Interviewer: A glutamate sits midway along a helix at the centre of this site, with several binder side chains around it. The target is the putative catalytic core domain of a MazG NTP pyrophosphohydrolase from Pseudomonadota, and the binder is a nanobody, numbered sequentially along its chain.

Target: MTDPKFIELIEAATKEAEKAMLKFPQPNYVLLKIAEEAGEVVKEGVHCSEGRGDYKNLKTEITQVIAMLYRLHQEGDQTIGLEPIKNF

Starting nanobody: EVQLVESGGGLVQAGGSLRLSCAASGFTSDYYTMYWYRQAPGKEREWVAAILSRGLTFYADSVKGRFTISRDNSKNTVYLQMNSLKPEDTAVYYCNVRLLDDDNEFGSYWGQGTQVTVSS

Folding the sequences together gives this model.
């Protein structure tokens, strides 16, 4: 069963991805940015588990990871010649 | 400011079809998700379908294959095509818009509902 809160997360990630594609056009290291944003999720998750984080910040970082994955799907990564995943 | 107007409800025989509309106004962002919910007498309001700003759709299991949500962004209008209607689909159907602001916070706005009654 699809969770409406997850639907909202996808909507926010779509907005962030489209902003990034407009502001930082290809070539851009999209694949590397996915790793960077995943690292931010881990960092904020650890902070939350230690009682010194903010769950809103964690949600923001999760949104950014999904946004960069969406961007990879839509545009690929031209710095390494990776084609848009949507073509397959 | 934000206004939602549902239409298209009515009385229909089991097996029939209805098309609901939800016209939205009072905002300028195109990053919004539209939902249909329904509430039968004596029941809690339940989610039925959703459509995201870029057209991705989701359905509750109880309506999959029978209901189709769609949107016309030029009119800020969302539709719910309801086919193969059953008496258990009888409910007040509500349109709900979830609107993203610049801080990615969702505002939630509801219409007043439209009655759908499916007779056996």

Designer: That glutamate is the target's E11. Every structure and mutational effect here is inferred from computational prediction, and none is measured.

Interviewer: I'm tempted to drop the nanobody variant with Y to L at position 32 and F to L at 58. Would I miss a better binder?

Designer: No, predicted binding declines. Y32 in CDR1 only grazes target E11, while F58 in CDR2 rests on T2 and I7. The variant has no reliable placement, and neither mutation can be singled out.

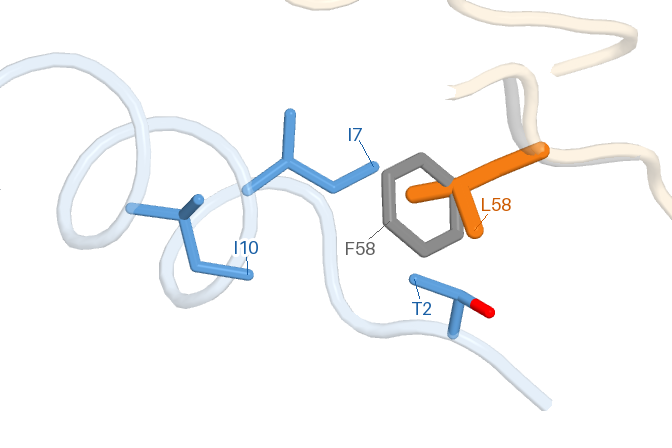
F to L at 58, overlaid on the earlier pose near T2, I7 and I10, with the old side chain gray, the new orange and target residues blue. The close-ups each come from a single predicted structure, whose polar contacts are dashed; the text counts only contacts that most of the models share.

Interviewer: Is Y to S at position 35 expected to enhance or reduce affinity?

Designer: Expected to reduce it. This CDR1 tyrosine covers target P4 and I7 and hydrogen-bonds to the P4 backbone. Serine is probably too short for either job, and the pose becomes uncertain.

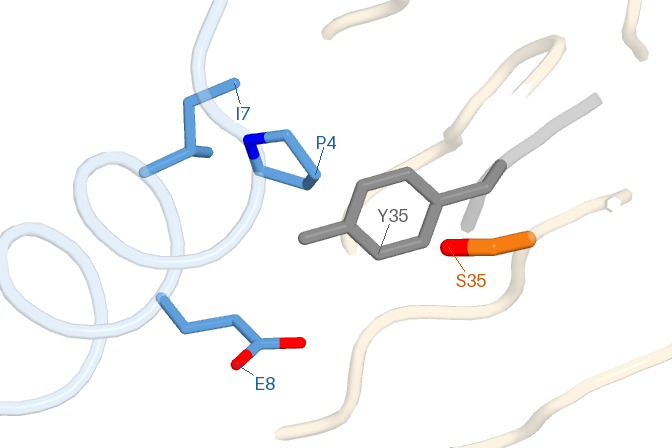
Y to S at 35, near target P4, I7 and E8.

Interviewer: Characterise the effect of D to Y at position 102.

Designer: Unfavourable in the prediction. D102 in CDR3 merely brushes target K15, and with tyrosine no dependable pose emerges. Losing a negative charge near lysine may matter, but so faint a contact explains little.

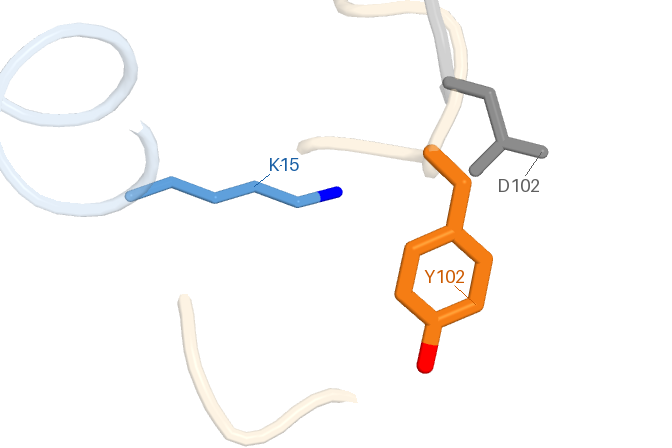
D to Y at 102, near target K15.

Interviewer: With Y to F at position 31 and N to S at 104, would binding suffer?

Designer: Yes, it is predicted to. Y31 in CDR1 hydrogen-bonds to target E18, and N104 in CDR3 to K15 and E16. Removing one's hydroxyl and shortening the other could cost those bonds, though the pose is too uncertain to tell.

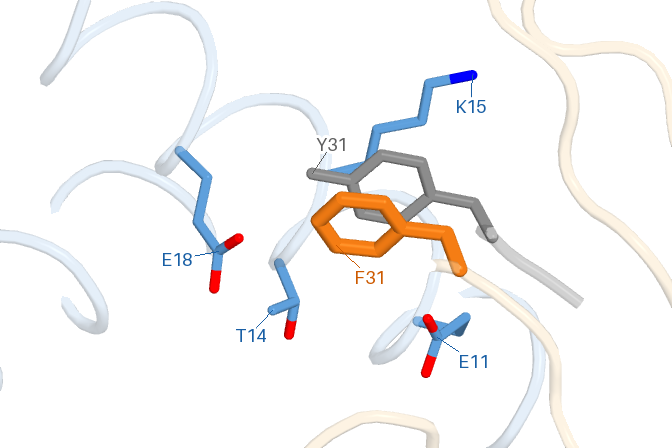
Y to F at 31, near target E11, T14, K15 and E18.

Interviewer: Would skipping L to Q at position 100 with D to G at 101 cost me a better binder?

Designer: No, modelled binding falls. L100 lies against target E11, A12 and K15, and D101's backbone bonds to K15. The variant docks unconvincingly, perhaps because glutamine is more polar or glycine loosens CDR3.

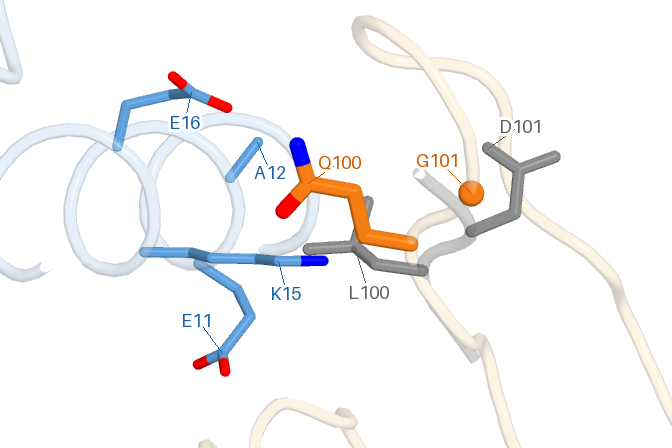
L to Q at 100 and D to G at 101, near target E11, A12, K15 and E16.

Interviewer: Is Y to N at position 32 expected to raise or lower affinity?

Designer: To raise it, so this becomes the current lead. Asparagine, like tyrosine, hardly reaches target E11, but the binder's W47 gains contact with P4, and its A50 with I7. The benefit may be an indirect reseating.

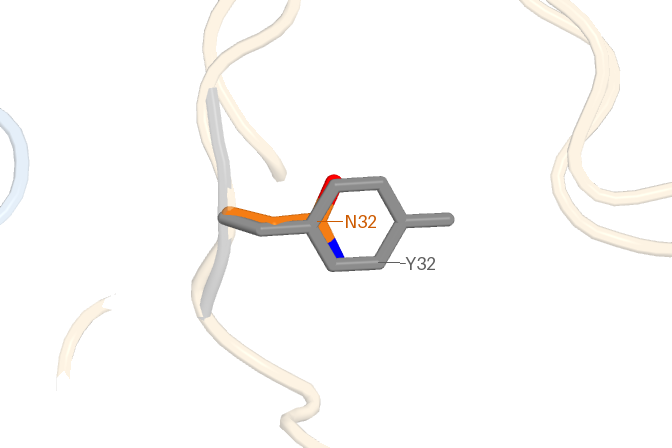
Y to N at 32, with no target residue close enough to draw.

Interviewer: How would you characterise Y to W at position 31 with G to D at 107?

Designer: Favourable, by prediction, and both carry forward. Position 31 gives up its hydrogen bond to target E18, but the broader ring spreads over E11 and T14 as well as K15 and E18. Position 107 in CDR3 makes no lasting contact either way. Tryptophan is the plausible cause, though it isn't isolated.

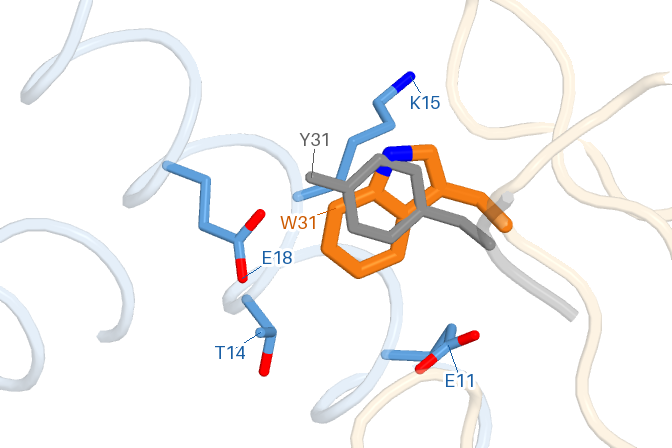
Y to W at 31, near target E11, T14, K15 and E18.

Interviewer: Would binding suffer from W to Y at position 31 with L to F at 52?

Designer: Yes, severely, the model suggests. In the current lead, W31 has that broad footprint and L52 in CDR2 nestles against target I7, I10 and E11. The variant finds no trustworthy pose. A smaller ring at 31 and crowding at 52 could both contribute.

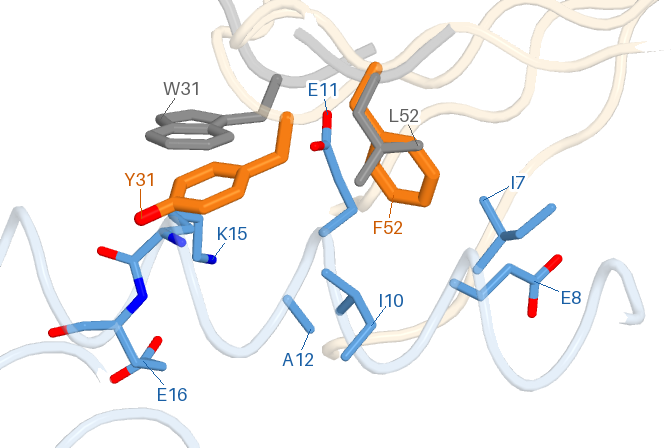
L to F at 52 and W to Y at 31, overlaid on the earlier pose near target I7, E8, I10, E11, A12, K15 and E16.

Interviewer: Suppose I leave out N to Y at position 32. Am I missing a better binder?

Designer: No, predicted binding weakens. In the current lead, N32's backbone now hydrogen-bonds to target E11. Tyrosine only skims E11, and neighbouring T33 loses its own bond to it, suggesting that the ring shifts CDR1.

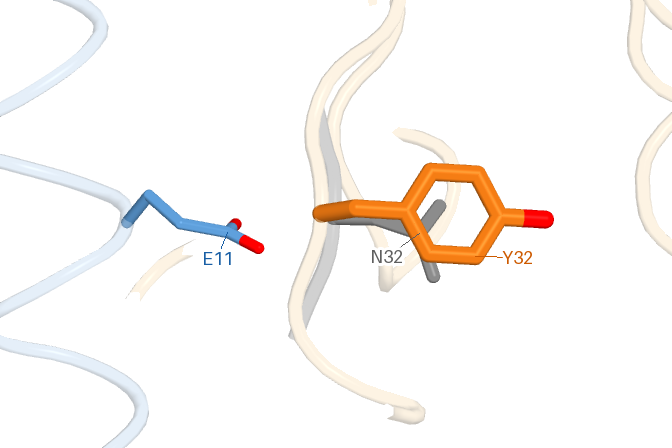
N to Y at 32, near target E11.

Interviewer: Should S to N at position 53 enhance affinity or reduce it?

Designer: A large reduction is expected. S53 in CDR2 holds target E11 through both backbone and side chain. Asparagine can donate hydrogen bonds too, but probably doesn't fit this tight geometry, and no credible pose remains.

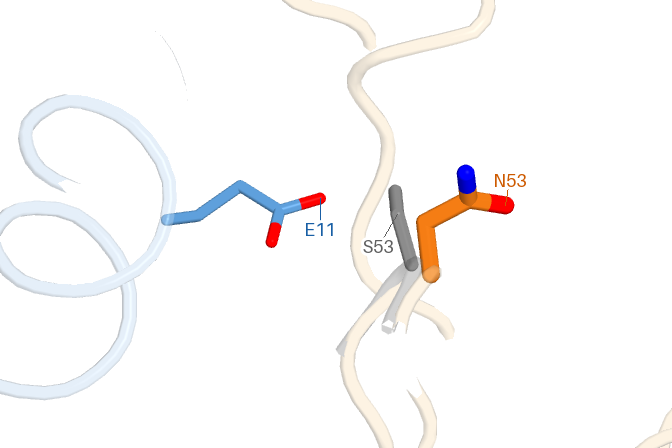
S to N at 53, overlaid on the earlier pose near target E11.

Interviewer: Characterise Y to S at position 35 with S to P at 53.

Designer: Strongly unfavourable, as computed. Y35 covers target P4 and I7, and S53 bonds to E11, but the variant has no settled pose. Serine at 35 already hurt alone, and proline lacks both the backbone NH and the hydroxyl that serine offers a carboxylate.

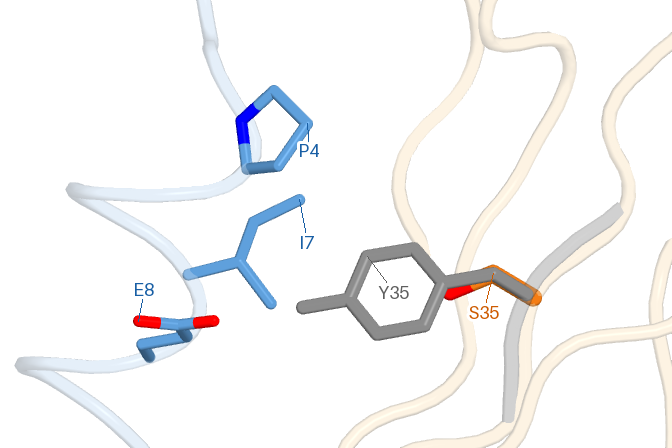
Y to S at 35, overlaid on the earlier pose near target P4, I7 and E8.

Interviewer: If W to Y at position 31 and N to Y at 32 were made together, would binding suffer?

Designer: Yes, the predicted loss is large. Y31 regains the bond to target E18 but packs against K15 alone, and position 32 loses its backbone bond to E11. This drop exceeds that from changing 32 alone, suggesting that tryptophan's coverage outweighs tyrosine's hydrogen bond.

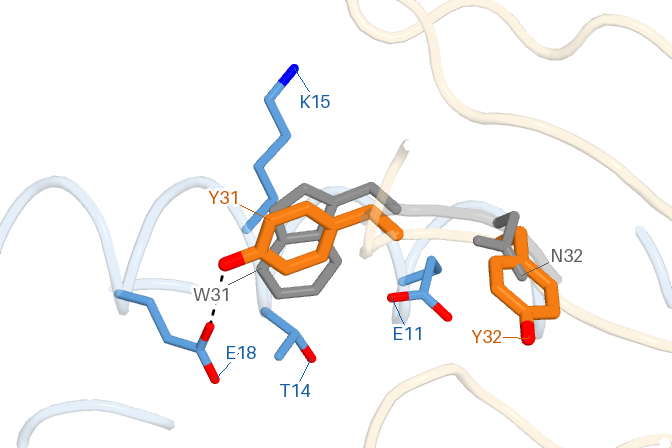
W to Y at 31 and N to Y at 32, near target E11, T14, K15 and E18.

Interviewer: I might drop L to I at position 52 with L to V at 100. Would a better binder slip by?

Designer: No, predicted binding is about the same, so the current lead stays. Position 52 keeps only target E11, position 100 keeps only K15, and W31 leaves E11. Perhaps in compensation, Y35 bonds to the P4 backbone and F106 reaches A12.

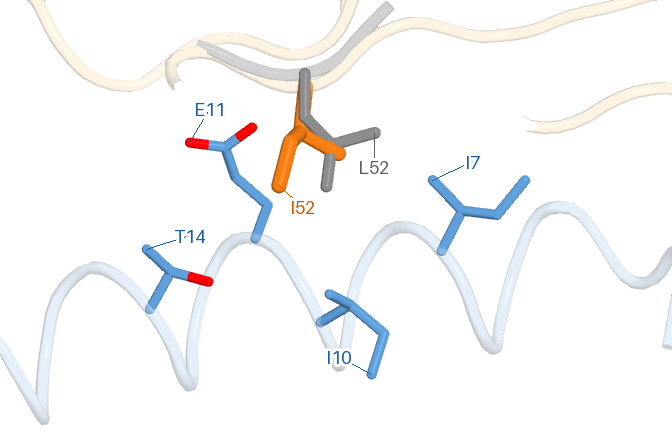
L to I at 52, near target I7, I10, E11 and T14.

Interviewer: Is Y to M at position 35 with L to I at 52 expected to be enhancing or reducing?

Designer: Enhancing, and this is now the current lead. Methionine, flexible and nonpolar, still covers target P4 and I7, while I52 again touches only E11. The binder's R54 gains T14, but W31 loses E11 and N104 loses A12. These contacts don't clearly explain the gain, and neither mutation appears alone.

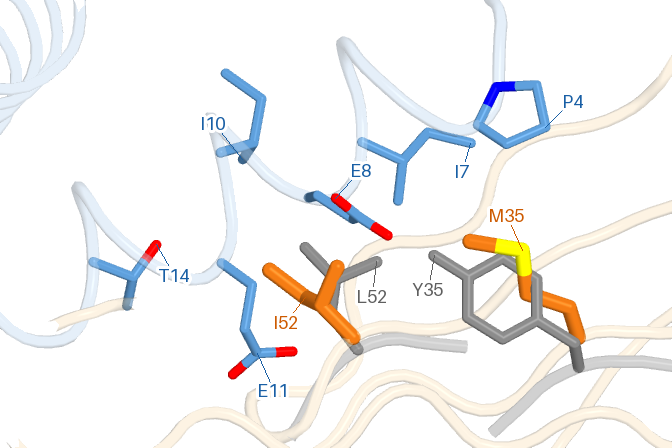
L to I at 52 and Y to M at 35, near target P4, I7, E8, I10, E11 and T14.

Interviewer: What is the effect of F to V at position 58 with F to Y at 106?

Designer: Unfavourable in the model. Y106 in CDR3 keeps target E8 and E11 and adds a bond to the E8 backbone, but V58 loses T2. The binder's M35 shifts from I7 to E8, and W47 leaves I7 as I52 and L56 reach it. That reshuffling may outweigh the new bond.

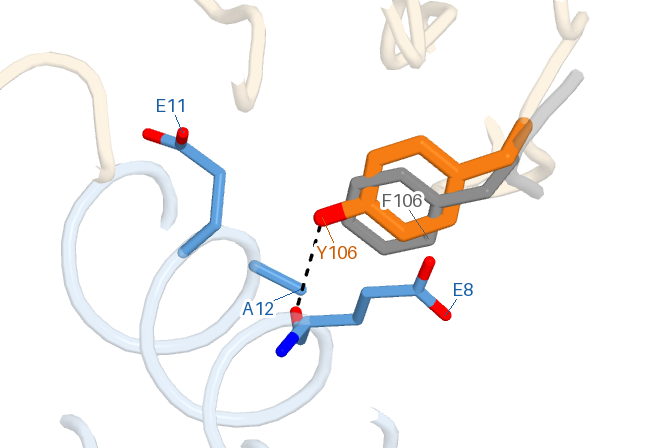
F to Y at 106, near target E8, E11 and A12.

Interviewer: Would D to L at position 102 with F to L at 106 hurt binding?

Designer: Yes, according to the prediction. L102 gains a backbone bond to target K15, but L106 keeps only E8, losing E11, and L100 comes off K15. Thinner CDR3 packing is a possible cause.

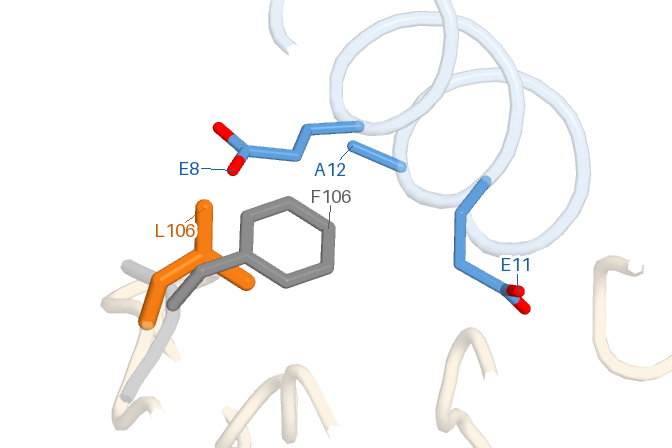
F to L at 106, near target E8, E11 and A12.

Interviewer: Which design comes out best overall?

Designer: The one carrying W31, N32, M35, I52 and D107. Its interface is confidently modelled, and it is predicted to bind far better than the start.

Its sequence: EVQLVESGGGLVQAGGSLRLSCAASGFTSDWNTMMWYRQAPGKEREWVAAIISRGLTFYADSVKGRFTISRDNSKNTVYLQMNSLKPEDTAVYYCNVRLLDDDNEFDSYWGQGTQVTVSS

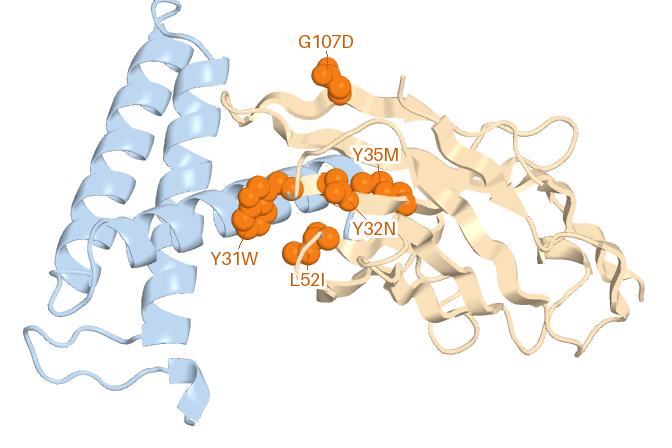
The final complex, with the target pale blue, the binder pale orange and side chains that differ from the start as orange spheres.

Interviewer: So what does this target want from a binder?

Designer: The predictions favour small hydrogen-bond donors at target E11, namely the binder's T33 and S53, with I52, L100 and F106 packed around it. They favour a broad ring at binder position 31 over T14, K15 and E18, and asparagine over tyrosine at 32. The target's T2, P4 and I7 suit sizeable nonpolar side chains such as M35, W47 and F58.

Complementary polar contacts persist too, although mostly untested singly. The binder's R54, R98 and E105 form salt bridges with target E18, E8 and K56 respectively, and N104 bonds to K15 and E16.

The predictions argue against serine at 35, asparagine at 53 and tyrosine at 102. With less certainty, since those mutations come in pairs, they also discourage proline at 53, phenylalanine at 52 and shrinking the aromatics at 58 or 106.